Editing an antibody against a Bacillales Tudor domain-containing protein

The target, a Tudor domain-containing protein from Bacillales: MRTVFLHLHDSGQANWNNVYFDFERIPVVGEYVGIKSDGDWYKVEMVVHTPFSKGMCAEVYAVKVDSQKEVKKKLDTAKSGVSFQ

The starting antibody Fv, numbered sequentially along each chain: VH: DVQLQESGPSLVKPSQTLSLTCSVTGDSVTNDHWSWIRKFPGNRLEYMGYVSYQGNAKYNPSLKSRISITRDTSKNQYYLDLNSVTTEDTATYYCANLLEGYWGQGTLVTVSA VL: DIVLTQSPATLSVTPGNSVSLSCRASQSIFKNLHWYQQKSHESPRLLIKYASRRHSGIPSRFRGRGRGTRFRLSINSVETEDFGMYFCQQNYNEIPTFGGGTKLEIK

Predicted complex (target, then binder):
Amino acid sequence: MRTVFLHLHDSGQANWNNVYFDFERIPVVGEYVGIKSDGDWYKVEMVVHTPFSKGMCAEVYAVKVDSQKEVKKKLDTAKSGVSFQ
Amino acid sequence: DVQLQESGPSLVKPSQTLSLTCSVTGDSVTNDHWSWIRKFPGNRLEYMGYVSYQGNAKYNPSLKSRISITRDTSKNQYYLDLNSVTTEDTATYYCANLLEGYWGQGTLVTVSA
Amino acid sequence: DIVLTQSPATLSVTPGNSVSLSCRASQSIFKNLHWYQQKSHESPRLLIKYASRRHSGIPSRFRGRGRGTRFRLSINSVETEDFGMYFCQQNYNEIPTFGGGTKLEIK
Repeated sequence: MRTVFLHLHDSGQANWNNVYFDFERIPVVGEYVGIKSDGDWYKVEMVVHTPFSKGMCAEVYAVKVDSQKEVKKKLDTAKSGVSFQ
Repeated sequence: DVQLQESGPSLVKPSQTLSLTCSVTGDSVTNDHWSWIRKFPGNRLEYMGYVSYQGNAKYNPSLKSRISITRDTSKNQYYLDLNSVTTEDTATYYCANLLEGYWGQGTLVTVSA
Repeated sequence: DIVLTQSPATLSVTPGNSVSLSCRASQSIFKNLHWYQQKSHESPRLLIKYASRRHSGIPSRFRGRGRGTRFRLSINSVETEDFGMYFCQQNYNEIPTFGGGTKLEIK
């Protein structure tokens, strides 16, 4: 398990919700983090590796997103005829 | 062998500022987040805030108007200032690194006229 | 605010018997619940991280379980050195909070 310090930013808010979470691996930029099964998704924008720290291995900055809109974006890209196959 | 040691006055008068120092050995204050926690009479623990490895502080909202946490990297120390104290601030104050479970011995600060 | 409610407030046990301590969170905190022991005139000692991970050097008789809102700390075959206060602590929110404690005392 990898201890990560999450900085979760709600859209339209100046404050950050900063929490420690264990992950199987450090999230990477462009991935989504959800800390509740019925909660919001946060898109990872930045990862800072902290090899000097004994208590954590990275800091992850993520911004709240609408999960339904994110999923729809991926489906619409597939339907637009833009293919990476 | 990371060790934390609190120091400062044991008696502070109401309306004054409580100032404490945490001296860190065996690790650098630039290598982690470093916290202050207090324990009231009756065994209630309250997290006060931390200073980050970059020197930025974050505070418990209940204390935000009165608290300052800072550090001096050349001395490998970090500090607590709590303004406008009352008798309700009487507690044992700990410096700590919660993630690794390192705690100082604690210092009792009594706020009394 | 995430409130942690510990029960019972006091638990009396004869050494050699097993006990279980309860911590309940006012909202789901996933597995972000940690257990501390504090003996008289000592600093808190981290026992269990993330509901079930024993901290380095902690004997296997200490076991944590739970997720969401209900957590338990079990101590199998309590030893005389185990008497003291036990606190749960959450770090799911920006500001950690602590439970009110359970005093484990000799019967």

All structures here, and all gains, losses and ties, are computed rather than measured.

What does heavy H33->Y/Y50->L do? These residues sit in CDR-H1 and CDR-H2, and their contacts are unknown because the starting antibody cannot be reliably placed on the target.

Result: Predicted binding is about unchanged. The placement stays uncertain, and the starting design remains the current lead.

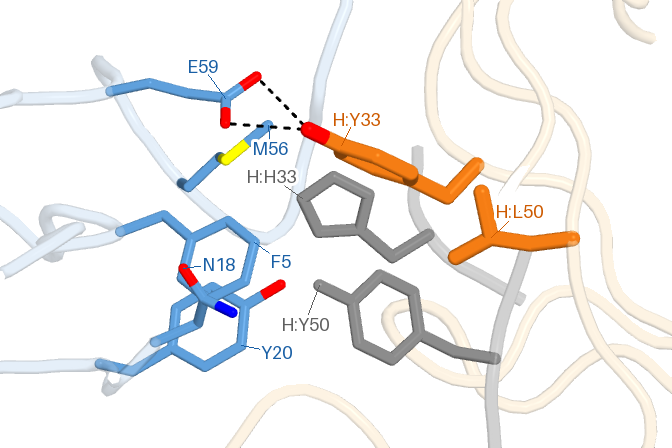
Heavy H33->Y/Y50->L with target F5, Y20 and M56; in close-ups, old side chains are gray, new ones orange and target residues blue. In every panel, a dashed line is a polar contact in that particular model; the discussion ignores those that don't recur across predictions.

What about heavy Y50->F/L99->R, which removes a hydroxyl from CDR-H2 and puts a charge in CDR-H3?

Result: The pair is predicted to impair binding and is dropped. With no dependable pose, contacts cannot say why.

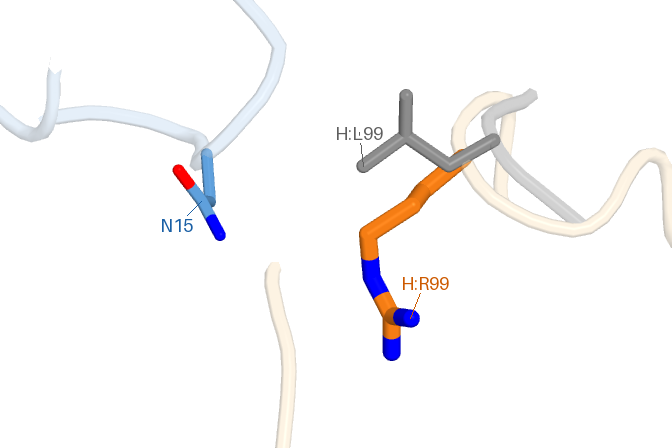
Heavy L99->R with target N15, the old binder overlaid on the new pose.

How does heavy Y50->I with light R53->M fare? A CDR-H2 ring and a CDR-L2 charge both give way to aliphatic side chains.

Result: This variant is predicted to destabilize the complex. Its placement is unresolved, and neither edit is kept.

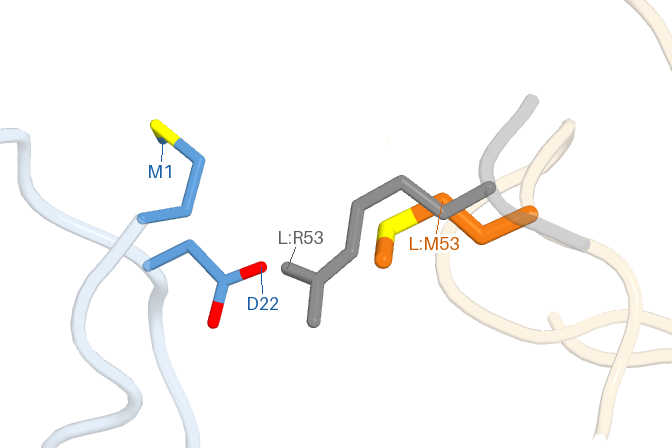
Light R53->M with target M1 and D22.

What follows from heavy G26->A with light Q27->T, one edit in the first CDR of each chain?

Result: Predicted stability hardly moves, no clear pose emerges, and the current lead stands.

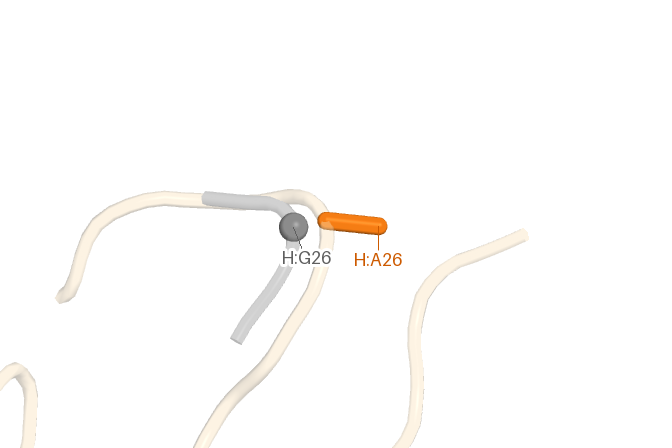
Heavy G26->A, with no target residue close enough to draw.

What happens with heavy D27->S/Y53->N and light F30->Q? An acid in CDR-H1 and rings in CDR-H2 and CDR-L1 all become neutral polar residues.

Result: Together they are predicted to impair binding and are discarded. Losing aromatic surface may matter, but there are no reliable contacts to confirm it.

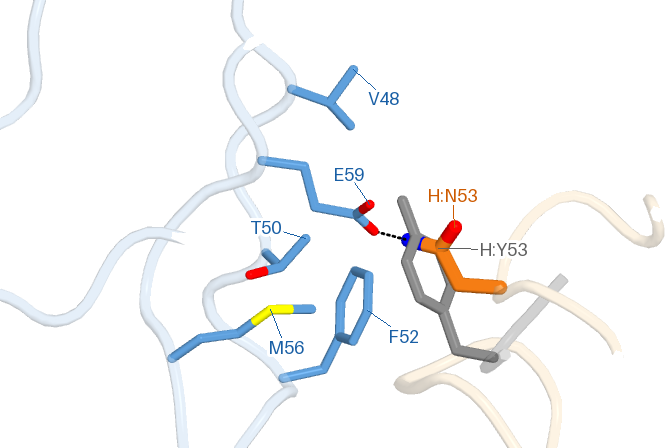
Heavy Y53->N with target T50, F52, M56 and E59.

And heavy D27->N/D32->H/L99->H with light F30->P? These replace two CDR-H1 acids, the CDR-H3 leucine and the CDR-L1 ring.

Result: The combination is predicted to destabilize the complex and is set aside. The pose is again too uncertain to supply a reason.

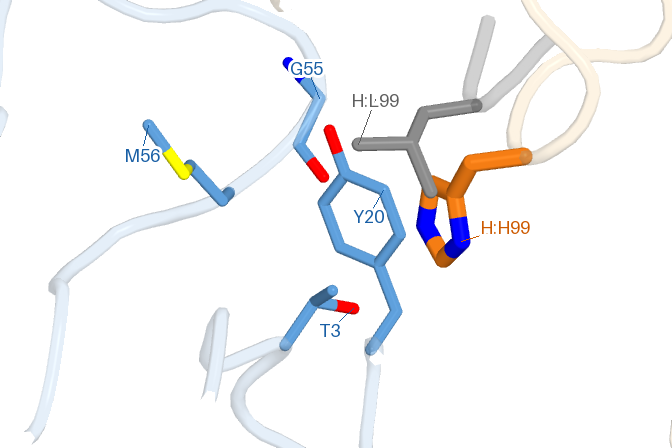
Heavy L99->H with target T3, Y20, G55 and M56.

What do heavy L99->N and light N93->T do, placing small polar side chains in CDR-H3 and CDR-L3?

Result: There is little predicted effect on binding and still no settled pose. The starting design stays the current lead.

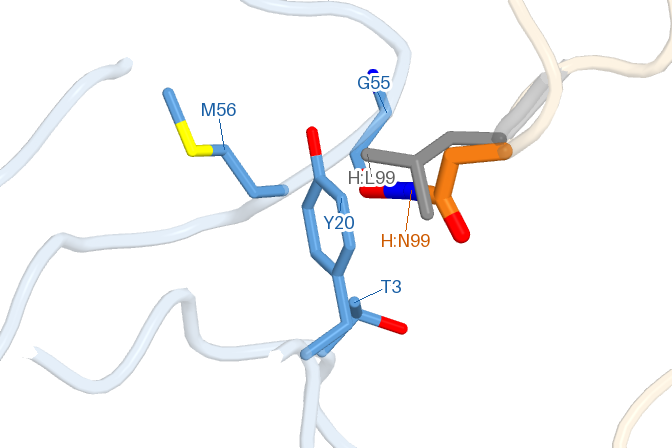
Heavy L99->N with target T3, Y20, G55 and M56.

What of heavy D32->E/K58->R? These edits, in CDR-H1 and CDR-H2, keep their charges while extending the side chains, whose earlier partners are unknown.

Result: The pair is predicted to improve binding and becomes the current lead, now with a credible pose. Heavy E32 rests against target S53 and hydrogen-bonds to it and to the backbone of target K54. Heavy R58 only grazes target W16 and N18. Glutamate's extra methylene plausibly brings its carboxylate within reach of the target loop, though neither edit is tested alone.

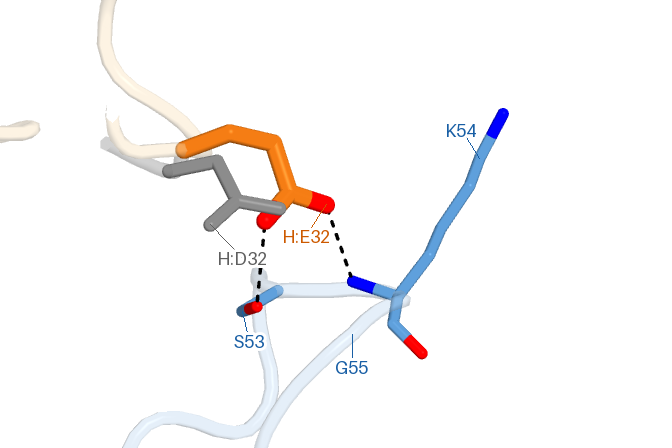
Heavy D32->E with target S53, K54 and G55.

How does heavy H33->N/E100->R play out? Heavy H33 lies against target F5. In CDR-H3, heavy E100 contacts target K54 and G55 and hydrogen-bonds to the G55 backbone.

Result: This variant is predicted to stabilize the complex, and both edits carry forward. Heavy N33 trades the F5 contact for a hydrogen bond to target Y20, which may suit a small amide. Heavy R100 still lies along target K54 and G55 but loses the backbone bond. Its contacts offer no explanation for the gain, since it puts a positive charge beside a lysine.

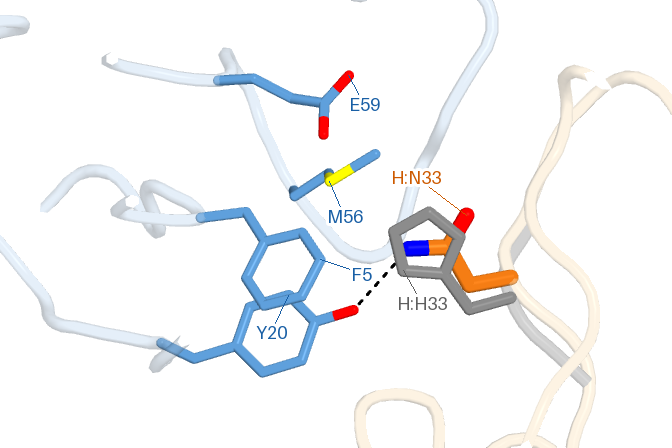
Heavy H33->N with target F5, Y20, M56 and E59.

What comes of heavy Q54->R with light F30->Y/N91->G/Y92->L? Heavy Q54, in CDR-H2, skims target E59, and light F30 leans on target F21. In CDR-L3, light N91 brushes target V19 and Y20, while light Y92 contacts target F21 and hydrogen-bonds to the I35 backbone.

Result: The set is predicted to improve binding and becomes the current lead. Heavy R54 forms a salt bridge with target E59 and a hydrogen bond to target Y61. Light Y30 keeps the F21 contact, and light G91 just grazes target Y20. Light L92 covers target V19 and F21, and its backbone pairs with that of target Y20.

Nearby, light E94 gains contact with target F5 and a backbone bond with target N18. Light Y50 gains a hydrogen bond to target T3, which heavy L99 no longer touches. CDR-L3 seems to settle along the target strand, perhaps given room by the glycine, but the four edits share the credit.

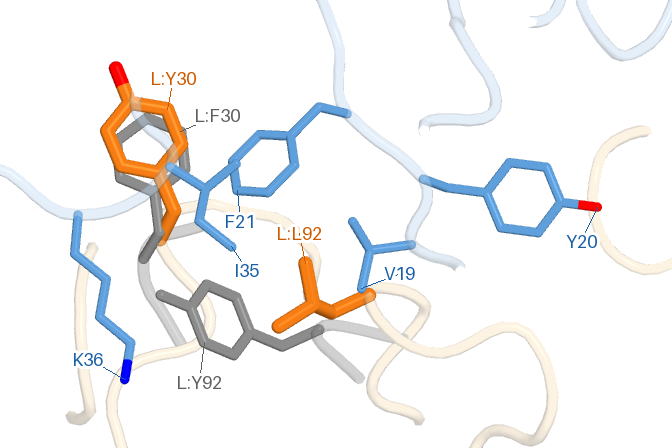
Light Y92->L/F30->Y with target V19, Y20, F21, I35 and K36.

What about light Y50->R/P96->A? Light Y50, in CDR-L2, hydrogen-bonds to target T3 and lies against target D22. Light P96, in CDR-L3, has no lasting target contact.

Result: These edits are predicted to stabilize the complex and are kept. Light R50 gives up the T3 bond and forms a salt bridge with target D22, while light R53 loses its own bridge to that acid. Arginine may pair with D22 better from position 50, although light A96, still out of contact, could help by changing its loop.

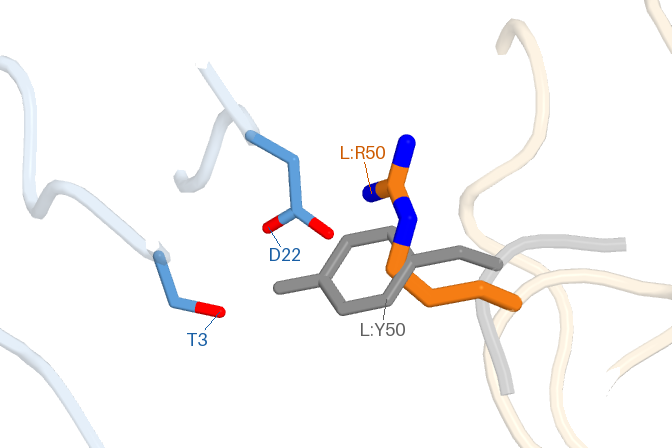
Light Y50->R with target T3 and D22.

What do heavy L99->T/R100->N and light Y30->F do? Heavy L99 contacts target Y20 and G55, and heavy R100 lies against target G55 and the like-charged K54. Light Y30 touches target F21, I35 and K36 and hydrogen-bonds to the I35 backbone.

Result: The variant is predicted to impair binding, so the current lead stands. Heavy T99 keeps the same partners, heavy N100 removes the like-charge pairing and bonds to the target G55 backbone, and light R53 regains target D22. Light F30, however, loses the I35 bond and the K36 contact. The missing hydroxyl, or the smaller CDR-H3 side chains, may outweigh those gains.

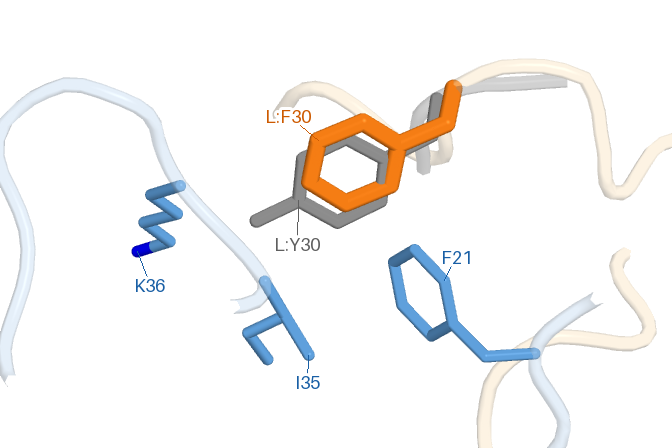
Light Y30->F with target F21, I35 and K36.

How does light R50->Y/L92->Y/I95->L compare? Light R50 bridges to target D22, and light L92 covers target V19 and F21 while pairing with the Y20 backbone. Light I95, in CDR-L3, makes no persistent contact.

Result: Predicted binding is essentially level, and the current lead is retained. Light Y92 keeps the leucine's contacts, and light L95 stays out of contact. Light Y50 bonds to target T3 as light R53 takes over the D22 bridge, a trade that may roughly cancel. Heavy N33 and light N32 also pick up hydrogen bonds to target Y20.

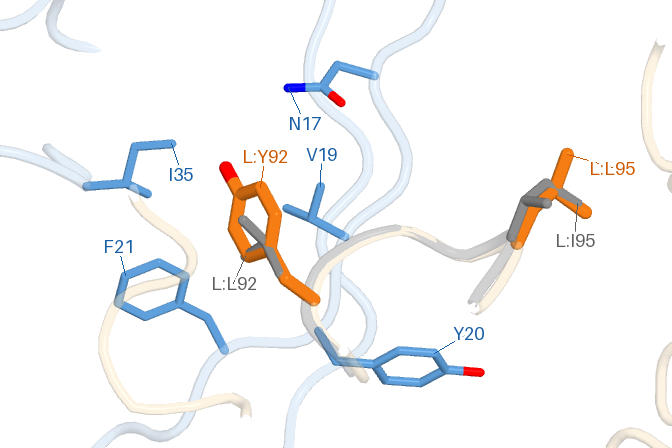
Light L92->Y/I95->L with target V19, Y20 and F21.

What happens with heavy Y53->R and light R50->H? Heavy Y53 nestles among target T50, F52, M56 and E59 and hydrogen-bonds to E59. Light R50 holds the salt bridge to target D22.

Result: The pair is predicted to destabilize the complex and is not kept. Heavy R53 bridges to target E59 and retains T50 and F52 but loses M56, while heavy N33 gains a bond to target Y20. Light H50 scarcely reaches target D22, and this time no neighbor takes over the bridge. Poorer hydrophobic contact and the unpaired acid are both plausible costs.

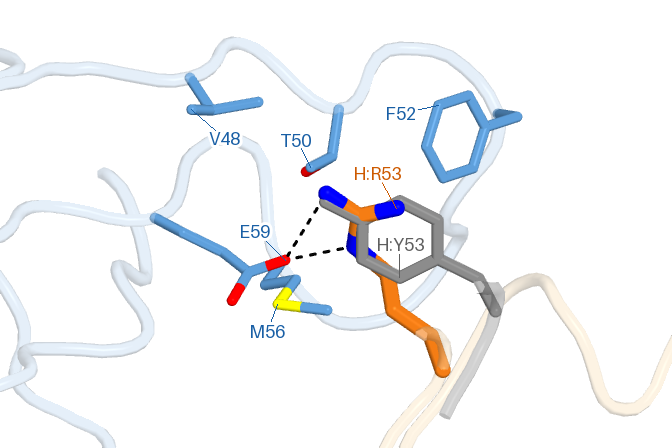
Heavy Y53->R with target T50, F52, M56 and E59.

And heavy N31->P/E32->D with light Y30->W/L92->Q? Heavy N31, in CDR-H1, touches target F52, and heavy E32 bonds to target S53 and the K54 and G55 backbone. Light Y30 engages target F21, I35 and K36, and light L92 lies along target V19 to F21.

Result: This variant is predicted to impair binding severely and is dropped. Heavy P31 still touches target F52, but the shorter heavy D32 keeps only the S53 bond. Light W30 and Q92 make just glancing contacts. Backbone pairing with target Y20 and N18 disappears, and light E94 leaves target F5. A few new contacts elsewhere apparently cannot make up for loosening the hold on both the target's loop and its strand.

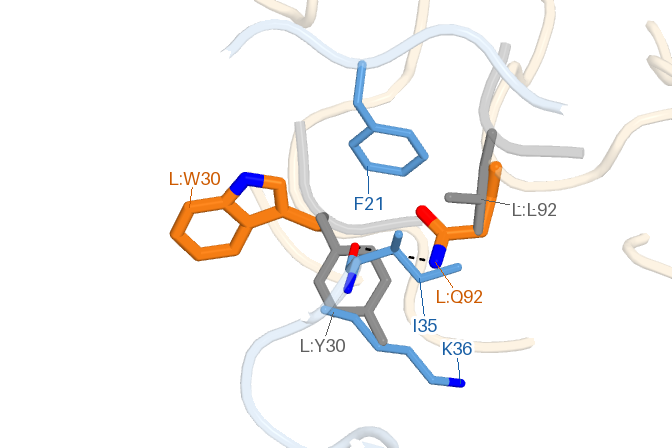
Light L92->Q/Y30->W with target F21, I35 and K36, the old binder overlaid on the new pose.

What does light I29->V/H55->A/L92->Y do? Light I29 in CDR-L1 and light H55 in CDR-L2 have no stable target contact. Light L92 covers target V19 and F21 and pairs with the Y20 backbone.

Result: The edits are predicted to improve binding and give a new current lead. Light Y92 preserves those contacts, light V29 and A55 remain off the target, and light N32 gains a hydrogen bond to the target Y20 backbone. That bond also accompanies light Y92 in the earlier level variant, so it does not explain the gain by itself. The smaller side chains may help indirectly.

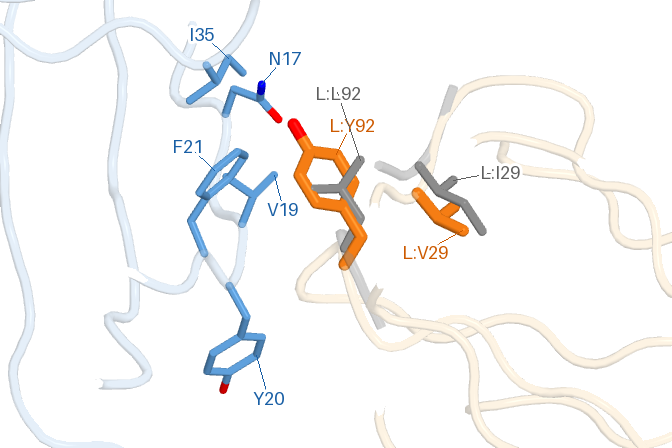
Light L92->Y/I29->V with target V19, Y20 and F21.

This last variant is the best overall, with a confidently modelled interface and far better predicted binding than the start. It carries heavy D32->E/H33->N/Q54->R/K58->R/E100->R and light I29->V/F30->Y/Y50->R/H55->A/N91->G/P96->A, with light Y92 restored.

Its sequence: VH: DVQLQESGPSLVKPSQTLSLTCSVTGDSVTNENWSWIRKFPGNRLEYMGYVSYRGNARYNPSLKSRISITRDTSKNQYYLDLNSVTTEDTATYYCANLLRGYWGQGTLVTVSA VL: DIVLTQSPATLSVTPGNSVSLSCRASQSVYKNLHWYQQKSHESPRLLIKRASRRASGIPSRFRGRGRGTRFRLSINSVETEDFGMYFCQQGYNEIATFGGGTKLEIK

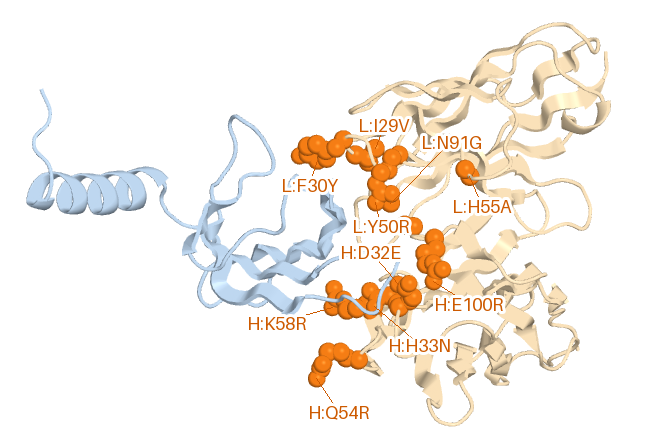
The final complex, with the target pale blue, the binder pale orange and side chains that differ from the start as orange spheres.

So what does this target want? Along its N18 to D22 strand, the predictions favor backbone pairing from light 92 and E94, with tyrosine or leucine at light 92 over target V19 and F21. They favor small amides at heavy 33 and light 32 to bond with target Y20, tyrosine at light 30 for target F21 and the I35 backbone, and a CDR-L2 arginine for target D22.

At the target's T50 to M56 loop, they favor the reach of glutamate at heavy 32 and tyrosine at heavy 53, whose ring meets the hydrophobic side chains while its hydroxyl can bond to target E59. Heavy Y50 covers target F5, and heavy L99 and R100 lie against target Y20, K54 and G55.

The predictions disfavor variants that shorten heavy E32, remove the heavy Y53 ring, replace light Y30, put glutamine at light 92 or leave target D22 without a positive partner. Because every edit comes in company, each of these preferences is an inference.